The target was a DUF771 domain-containing protein from Enterococcus, and the sequence used may represent one domain of it.

Target sequence: MLGIDNEIVELYKKAQRDGEAVIKDRWSHGNYGCCSTRAPLIEKYRIENTETHISLYLWSNLVVDIKKSNKAAFVNQNYQATNYDQKVIDWFINQALKA

Starting minibinder, 94 residues: QNYEPNLFRSDEDLLSTAEKMMRENGFSDEEIEQFRRDYYEALAAIKKEAEAIAKKGKGGKRAGRLWLNENMIEVTMAFYDRLLALIAEKRAAA

The site centred on the target strand from Lys71 to Val75 and the loop after it. It extended to the neighbouring strand carrying Asn61, Leu62, Asp65 and Lys67, and to a helix bearing Asp90 and Ile93. The binder met this surface with its third helix and with a loop, residues 6 to 9, that paired with the central strand through backbone hydrogen bonds.

All structures and outcomes came from computational prediction of the interface, and nothing was measured in a laboratory. Each mutant was compared with its parent, the best design up to that point.

F8I/I73Y was expected to hurt binding severely. In the parent, loop residue Phe8 packed against target Phe74 and made backbone hydrogen bonds to target Ala73 and Val75, while Ile73 of helix 3 lay against target Leu62, Val75 and Asn76. The mutant could not be placed reliably on the target, and the two substitutions could not be judged separately.

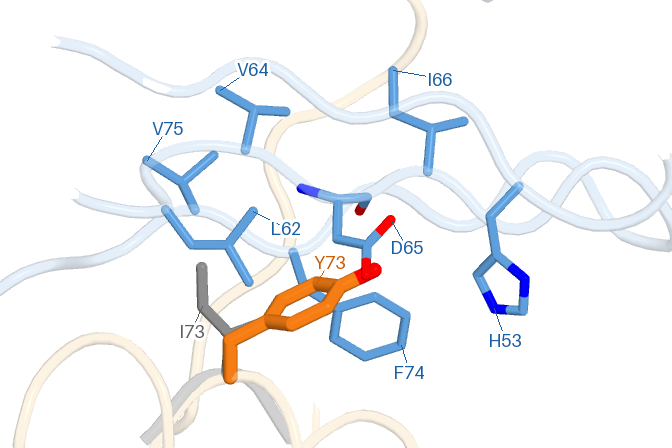
I73Y is laid onto the parent's pose near target Leu62, Asp65, Phe74 and Val75, with the old side chain gray, the new one orange and target residues blue. Dashes in these pictures mark polar contacts in a single prediction; the text goes by what most predictions agree on, which may be fewer bonds.

The E4V/N6W mutant was also expected to be a far weaker binder. Binder Glu4 had only grazed target Leu97, but Asn6, in the same loop, had hydrogen-bonded to the target backbone at Asn70 and Ala73. No dependable complex emerged. Replacing a small amide with a bulky indole may have disturbed the strand pairing, although E4V could have contributed.

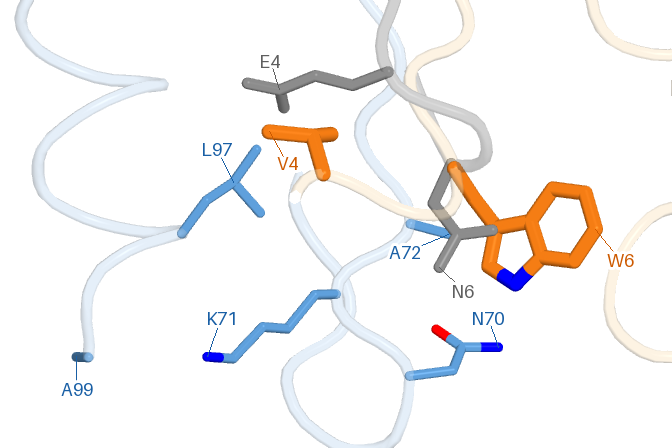
E4V/N6W is shown with target Asn70, Lys71, Ala72 and Leu97.

W67F left predicted binding essentially unchanged and was not retained. Neither aromatic side chain at this helix 3 position kept a steady contact with the target, which probably explained the tolerance.

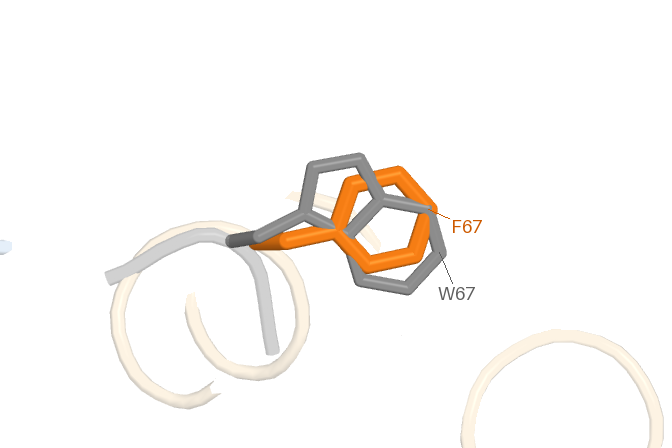
W67F is shown with no target residue near enough to draw.

A much weaker binder was expected from Y80D. Tyr80 of helix 3 had rested on target Ala72 and Phe74, and the mutant had no convincing bound arrangement. A short, charged aspartate was presumably a poor cover for this nonpolar patch.

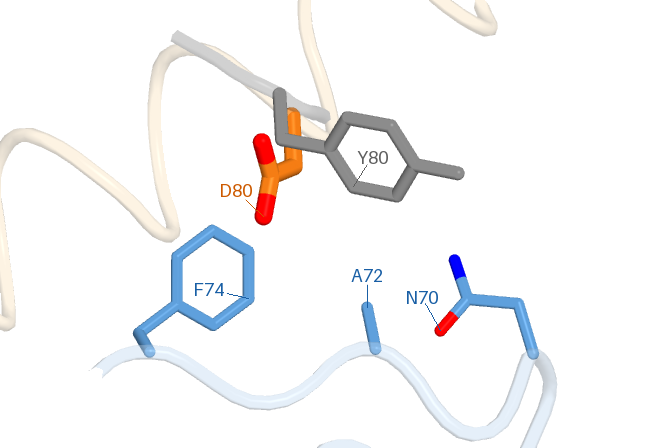
Y80D is overlaid on the parent's pose beside target Asn70, Ala72 and Phe74.

N69T was expected to hurt greatly. From helix 3, Asn69 had hydrogen-bonded to target Asn61 and Asn76, bridging two segments of the site, and with threonine the binder's placement became uncertain. Although polar, threonine is shorter and branched, and probably could not reproduce the amide's bonds.

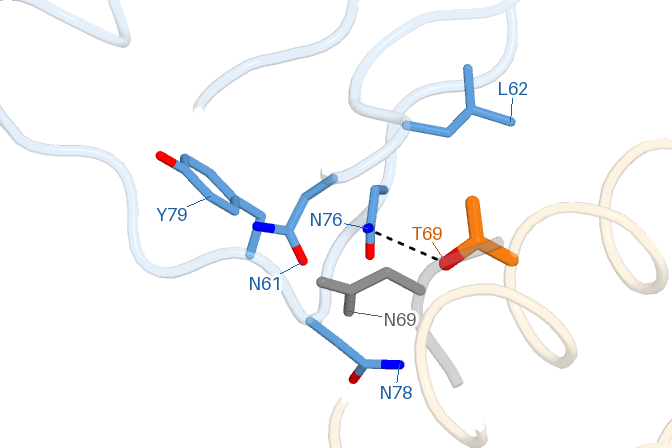
N69T appears among target Asn61, Leu62, Asn76 and Asn78.

With L7P, the design was expected to bind far more weakly. Binder Leu7 had packed against target Ala73 and Ile93 from within the strand-pairing loop, and the mutant gave no trustworthy complex. Proline lacks leucine's reach and restricts the backbone, so both packing and pairing may have suffered.

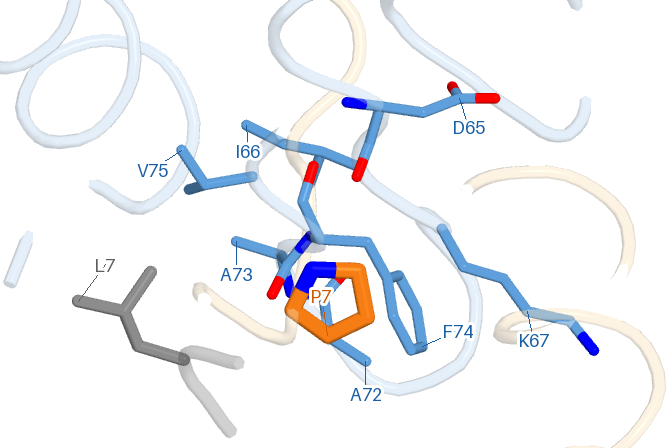
L7P is superimposed on the parent's pose near target Ala72, Ala73, Phe74 and Val75.

A18M/R62K was expected to hurt substantially. Ala18 in binder helix 1 had no persistent target contact, and Arg62 in helix 3 only brushed target Trp59 and Ser60. The mutant could not be positioned with confidence, a result these sparse contacts did not explain.

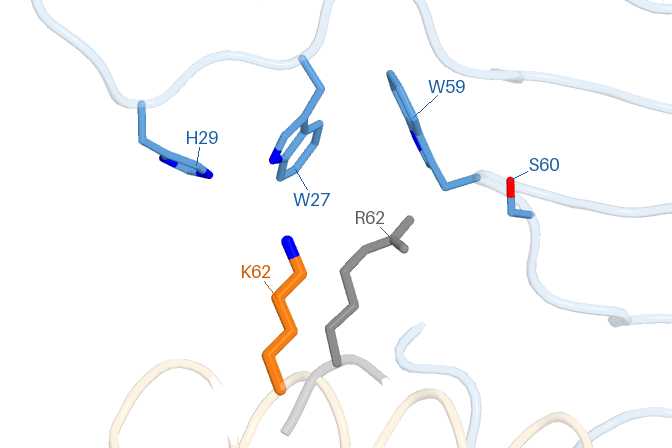
R62K is shown near target Trp27, His29, Trp59 and Ser60.

M72Y was expected to give a much stronger binder, and this mutant became the parent. Met72 in helix 3 had scarcely reached target Gln77 and Asn78, whereas tyrosine packed against target Asn76 and Gln77. Elsewhere, binder Asp11 gained hydrogen bonds to target Gln77, and binder Leu66 gained contact with target Ser60. A broad, rigid ring with a polar tip plausibly suited this amide-rich loop better than flexible methionine.

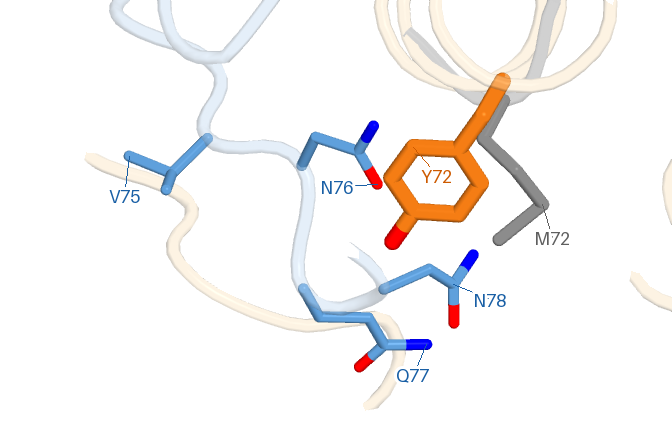
M72Y is shown beside target Val75, Asn76, Gln77 and Asn78.

N2T was expected neither to help nor to hurt, so the parent was kept. This loop position near the binder's amino terminus made no lasting target contact as either asparagine or threonine.

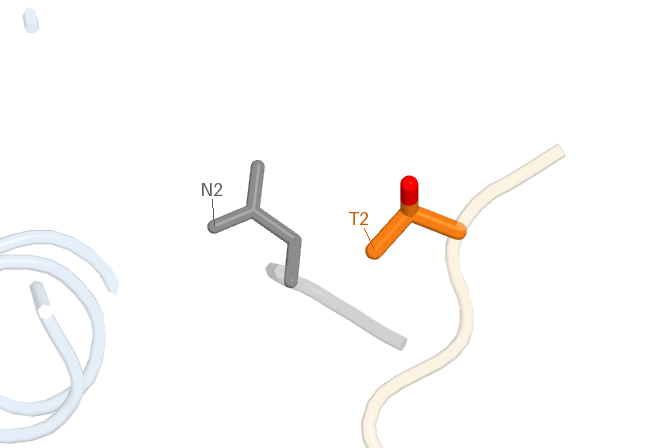
N2T is shown with the parent laid onto the mutant's pose and no target residue close enough to draw.

For T76Y/M77R, both in helix 3, the expectation was a much weaker binder. Tyr76 touched target Phe74, as threonine had. Arg77 kept methionine's contact with target His53 and formed a salt bridge to target Asp65, but gave up the packing on target Phe74. Binder Ile73 also lost target Val63 and Val64, while binder Asn69 and Tyr72 gained hydrogen bonds. The added polar bonds apparently did not repay the lost nonpolar packing, though neither substitution was tested alone.

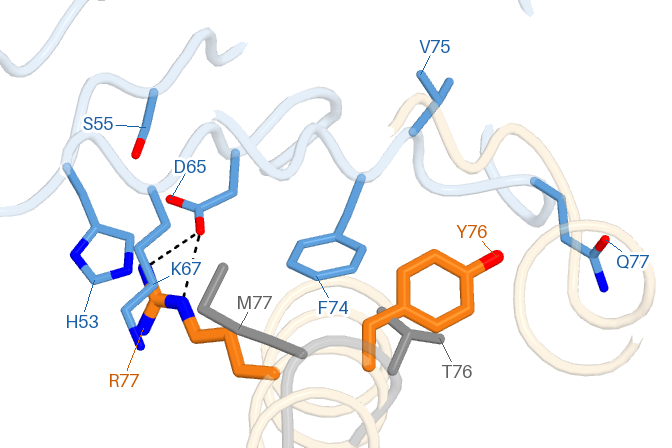
T76Y/M77R is shown with target His53, Asp65, Lys67 and Phe74.

N2G/I73M made no appreciable difference to expected binding and was not carried forward. Binder position 2 still had no steady contact. Met73 covered much the same surface as isoleucine, including target Leu62, Val64 and Phe74, suggesting that this spot could accept another aliphatic side chain of similar size.

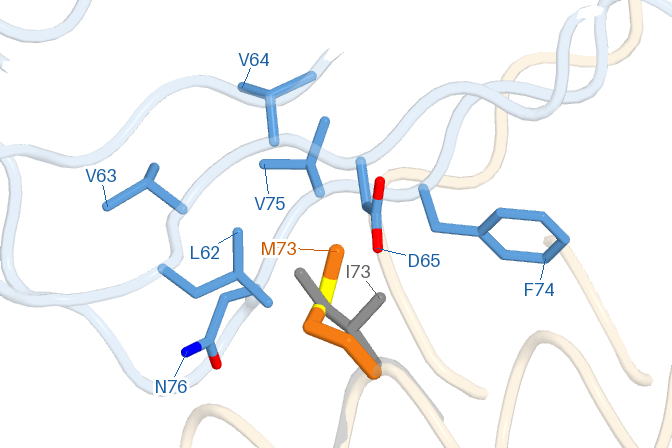
I73M appears among target Leu62, Val64, Asp65, Phe74, Val75 and Asn76.

Y72S was expected to hurt badly. Serine lost the ring's packing against target Asn76 and Gln77, and binder Leu7 and Ile73 also shed contacts. Together with the starting methionine, this suggested that position 72 needed a side chain broad enough to lie against the target loop, and that a hydroxyl alone was insufficient.

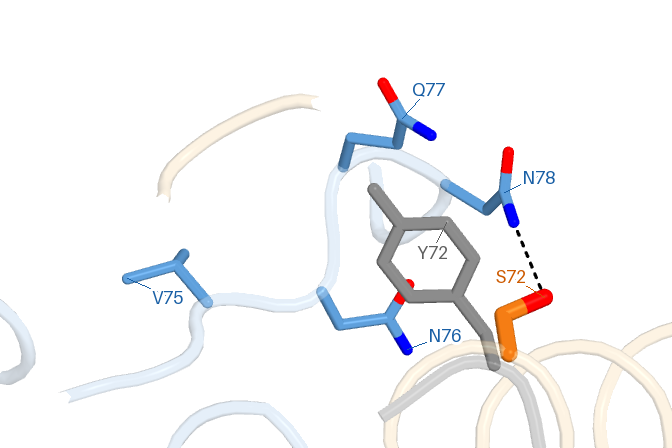
Y72S is shown opposite target Val75, Asn76, Gln77 and Asn78.

The Y80W mutant was expected to be a weaker binder. Tryptophan packed against target Ala72 and Phe74 just as tyrosine had, so the contacts did not account for the decline. The larger ring may simply have fitted the patch less well.

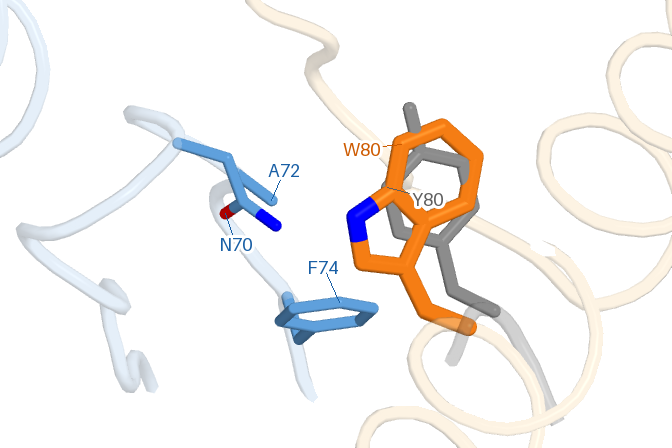
Y80W is shown with target Asn70, Ala72 and Phe74.

L68F was expected to help, and it joined M72Y in the parent. Leucine at this helix 3 position had made no steady target contact, but phenylalanine reached target Asn78. Binder Asn69 added a backbone hydrogen bond to target Asn76, and binder Ile73 exchanged target Val63 for Val75. The ring probably extended coverage of the loop already engaged by binder Tyr72.

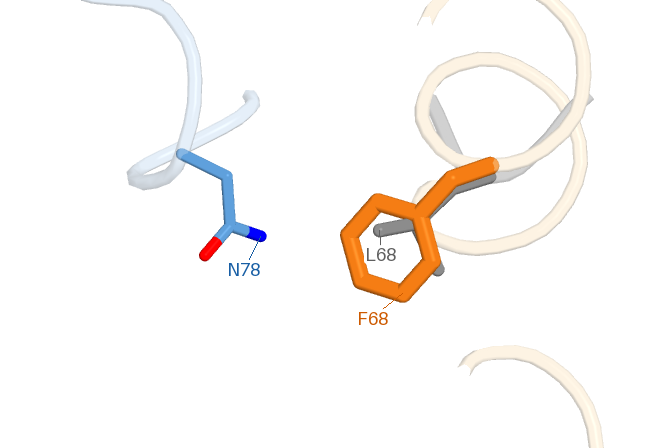
L68F is shown next to target Asn78.

Far weaker binding was expected of L7F/R62F. In the binder loop, Phe7 kept leucine's contact with target Ile93 and added target Ala73, while position 62 remained at the fringe of the site. However, binder Arg9 lost its salt bridge to target Asp90, and binder Ile73 lost target Val75. A bulkier residue 7 may have shifted the loop, but removal of the arginine could also have mattered.

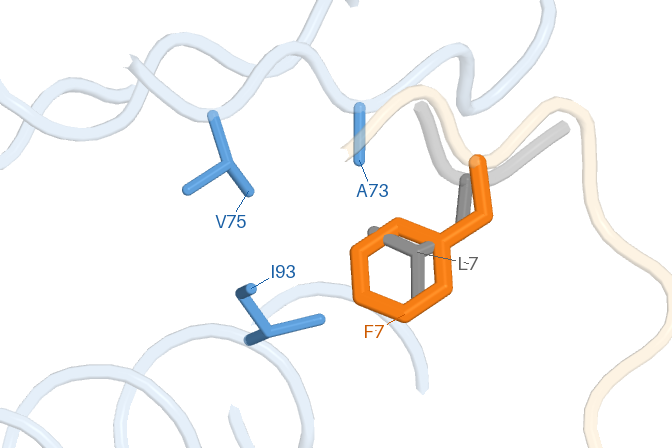
L7F is shown with target Ala73, Val75 and Ile93.

L66G/Y80I was expected to hurt severely. In helix 3, Leu66 had covered target Ser60 and Asn61, and Tyr80 had covered target Ala72 and Phe74. No reliable bound structure was obtained. Glycine removes a side chain and tends to destabilize helices, and isoleucine lacks a flat aromatic face, so either could have been responsible.

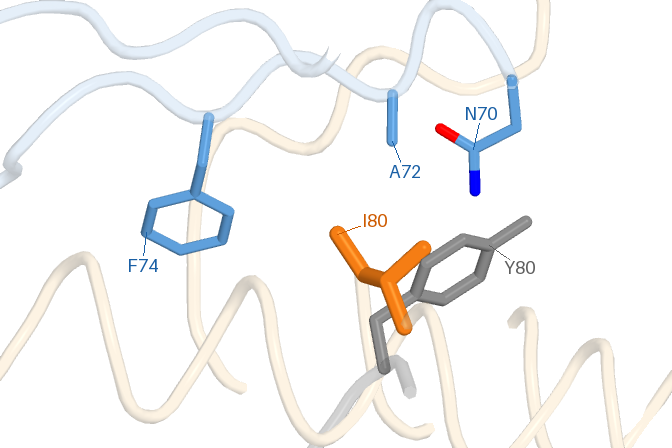
Y80I appears beside target Asn70, Ala72 and Phe74.

N69E/E70Y was likewise expected to produce a far weaker binder. Binder Asn69 had bonded to target Asn61 and Asn76, whereas its helix neighbour Glu70 only skimmed target Tyr57 and Leu62. The mutant's binding mode was unresolved. Glutamate is longer than asparagine and its carboxylate cannot donate hydrogen bonds, an explanation consistent with the sensitivity seen in N69T, although an effect of E70Y was not excluded.

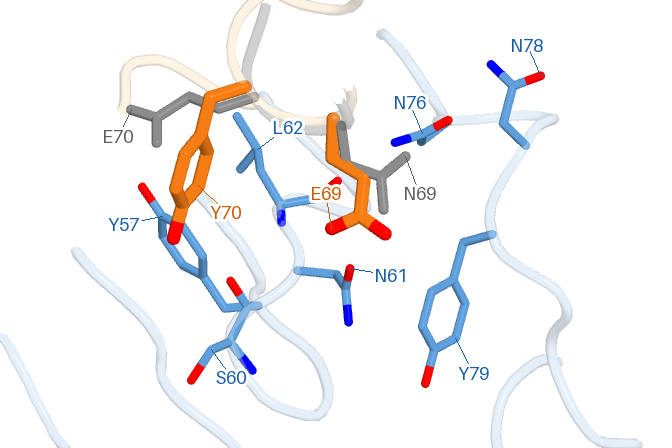
N69E/E70Y is laid onto the parent's pose near target Tyr57, Asn61, Leu62 and Asn76.

The L66I/E70F mutant was expected to be a stronger binder and became the parent. Binder Ile66 retained target Ser60 but no longer packed against target Asn61. Binder Phe70 settled against target Leu62, which glutamate had hardly touched. This hydrophobic contact was a plausible source of the gain, but the substitutions were not separated. The gain came despite binder Glu74 lying close to the like-charged target Asp65.

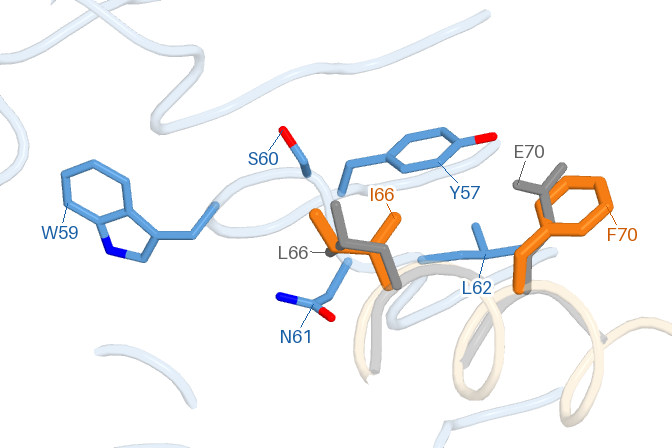
L66I/E70F is shown with target Tyr57, Ser60, Asn61 and Leu62.

D81E was expected to be neutral and was not adopted. Both acids at this helix 3 position formed a salt bridge with target Lys67, whose flexible side chain presumably absorbed the difference in length.

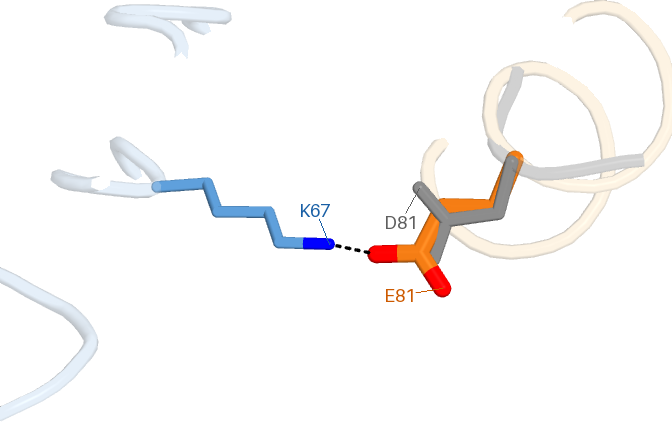
D81E is shown with target Lys67.

The best design overall carried L66I/L68F/E70F/M72Y and was expected to be a much stronger binder than the starting design. Its interface was predicted with confidence.

Final sequence: QNYEPNLFRSDEDLLSTAEKMMRENGFSDEEIEQFRRDYYEALAAIKKEAEAIAKKGKGGKRAGRIWFNFNYIEVTMAFYDRLLALIAEKRAAA

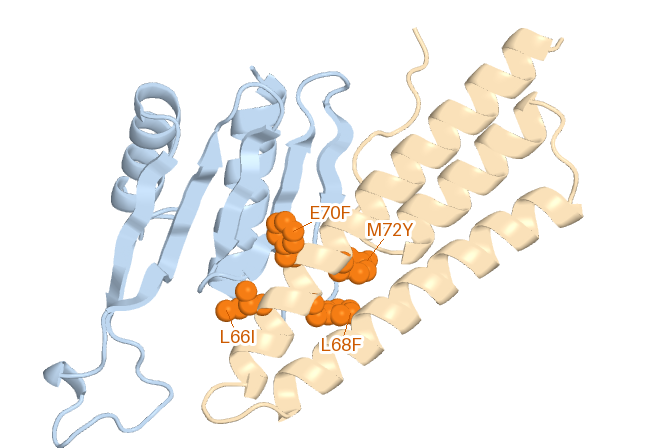
The whole final complex is shown with the target pale blue, the binder pale orange and the side chains that differ from the start as orange spheres.

Taken together, the predictions favored a binder that paired a loop with the target's central strand and laid a helix alongside it. The preferred loop kept Asn6 and Phe8 for backbone pairing, Leu7 against target Ile93, and Arg9 opposite target Asp90. On the helix, single substitutions supported asparagine at 69 to bridge target Asn61 and Asn76, tyrosine at 72 and phenylalanine at 68 to cover the target loop from Asn76 to Asn78, and tyrosine at 80 over target Ala72 and Phe74. Either acid served at binder position 81. Paired substitutions gave less direct support for binder Ile66 with Phe70, for isoleucine or methionine at 73, and for methionine at 77.

The predictions disfavored proline at binder position 7, threonine at 69, serine at 72, and aspartate or, less sharply, tryptophan at 80. Large aromatic residues at 6, 7, 73 or 76 and arginine at 77 also fared poorly, though each was seen only alongside another substitution. Added rings were favored chiefly at helix 3 positions that had made little contact and from which a ring could reach the target without disrupting the hydrogen bonds and packing at the centre of the site.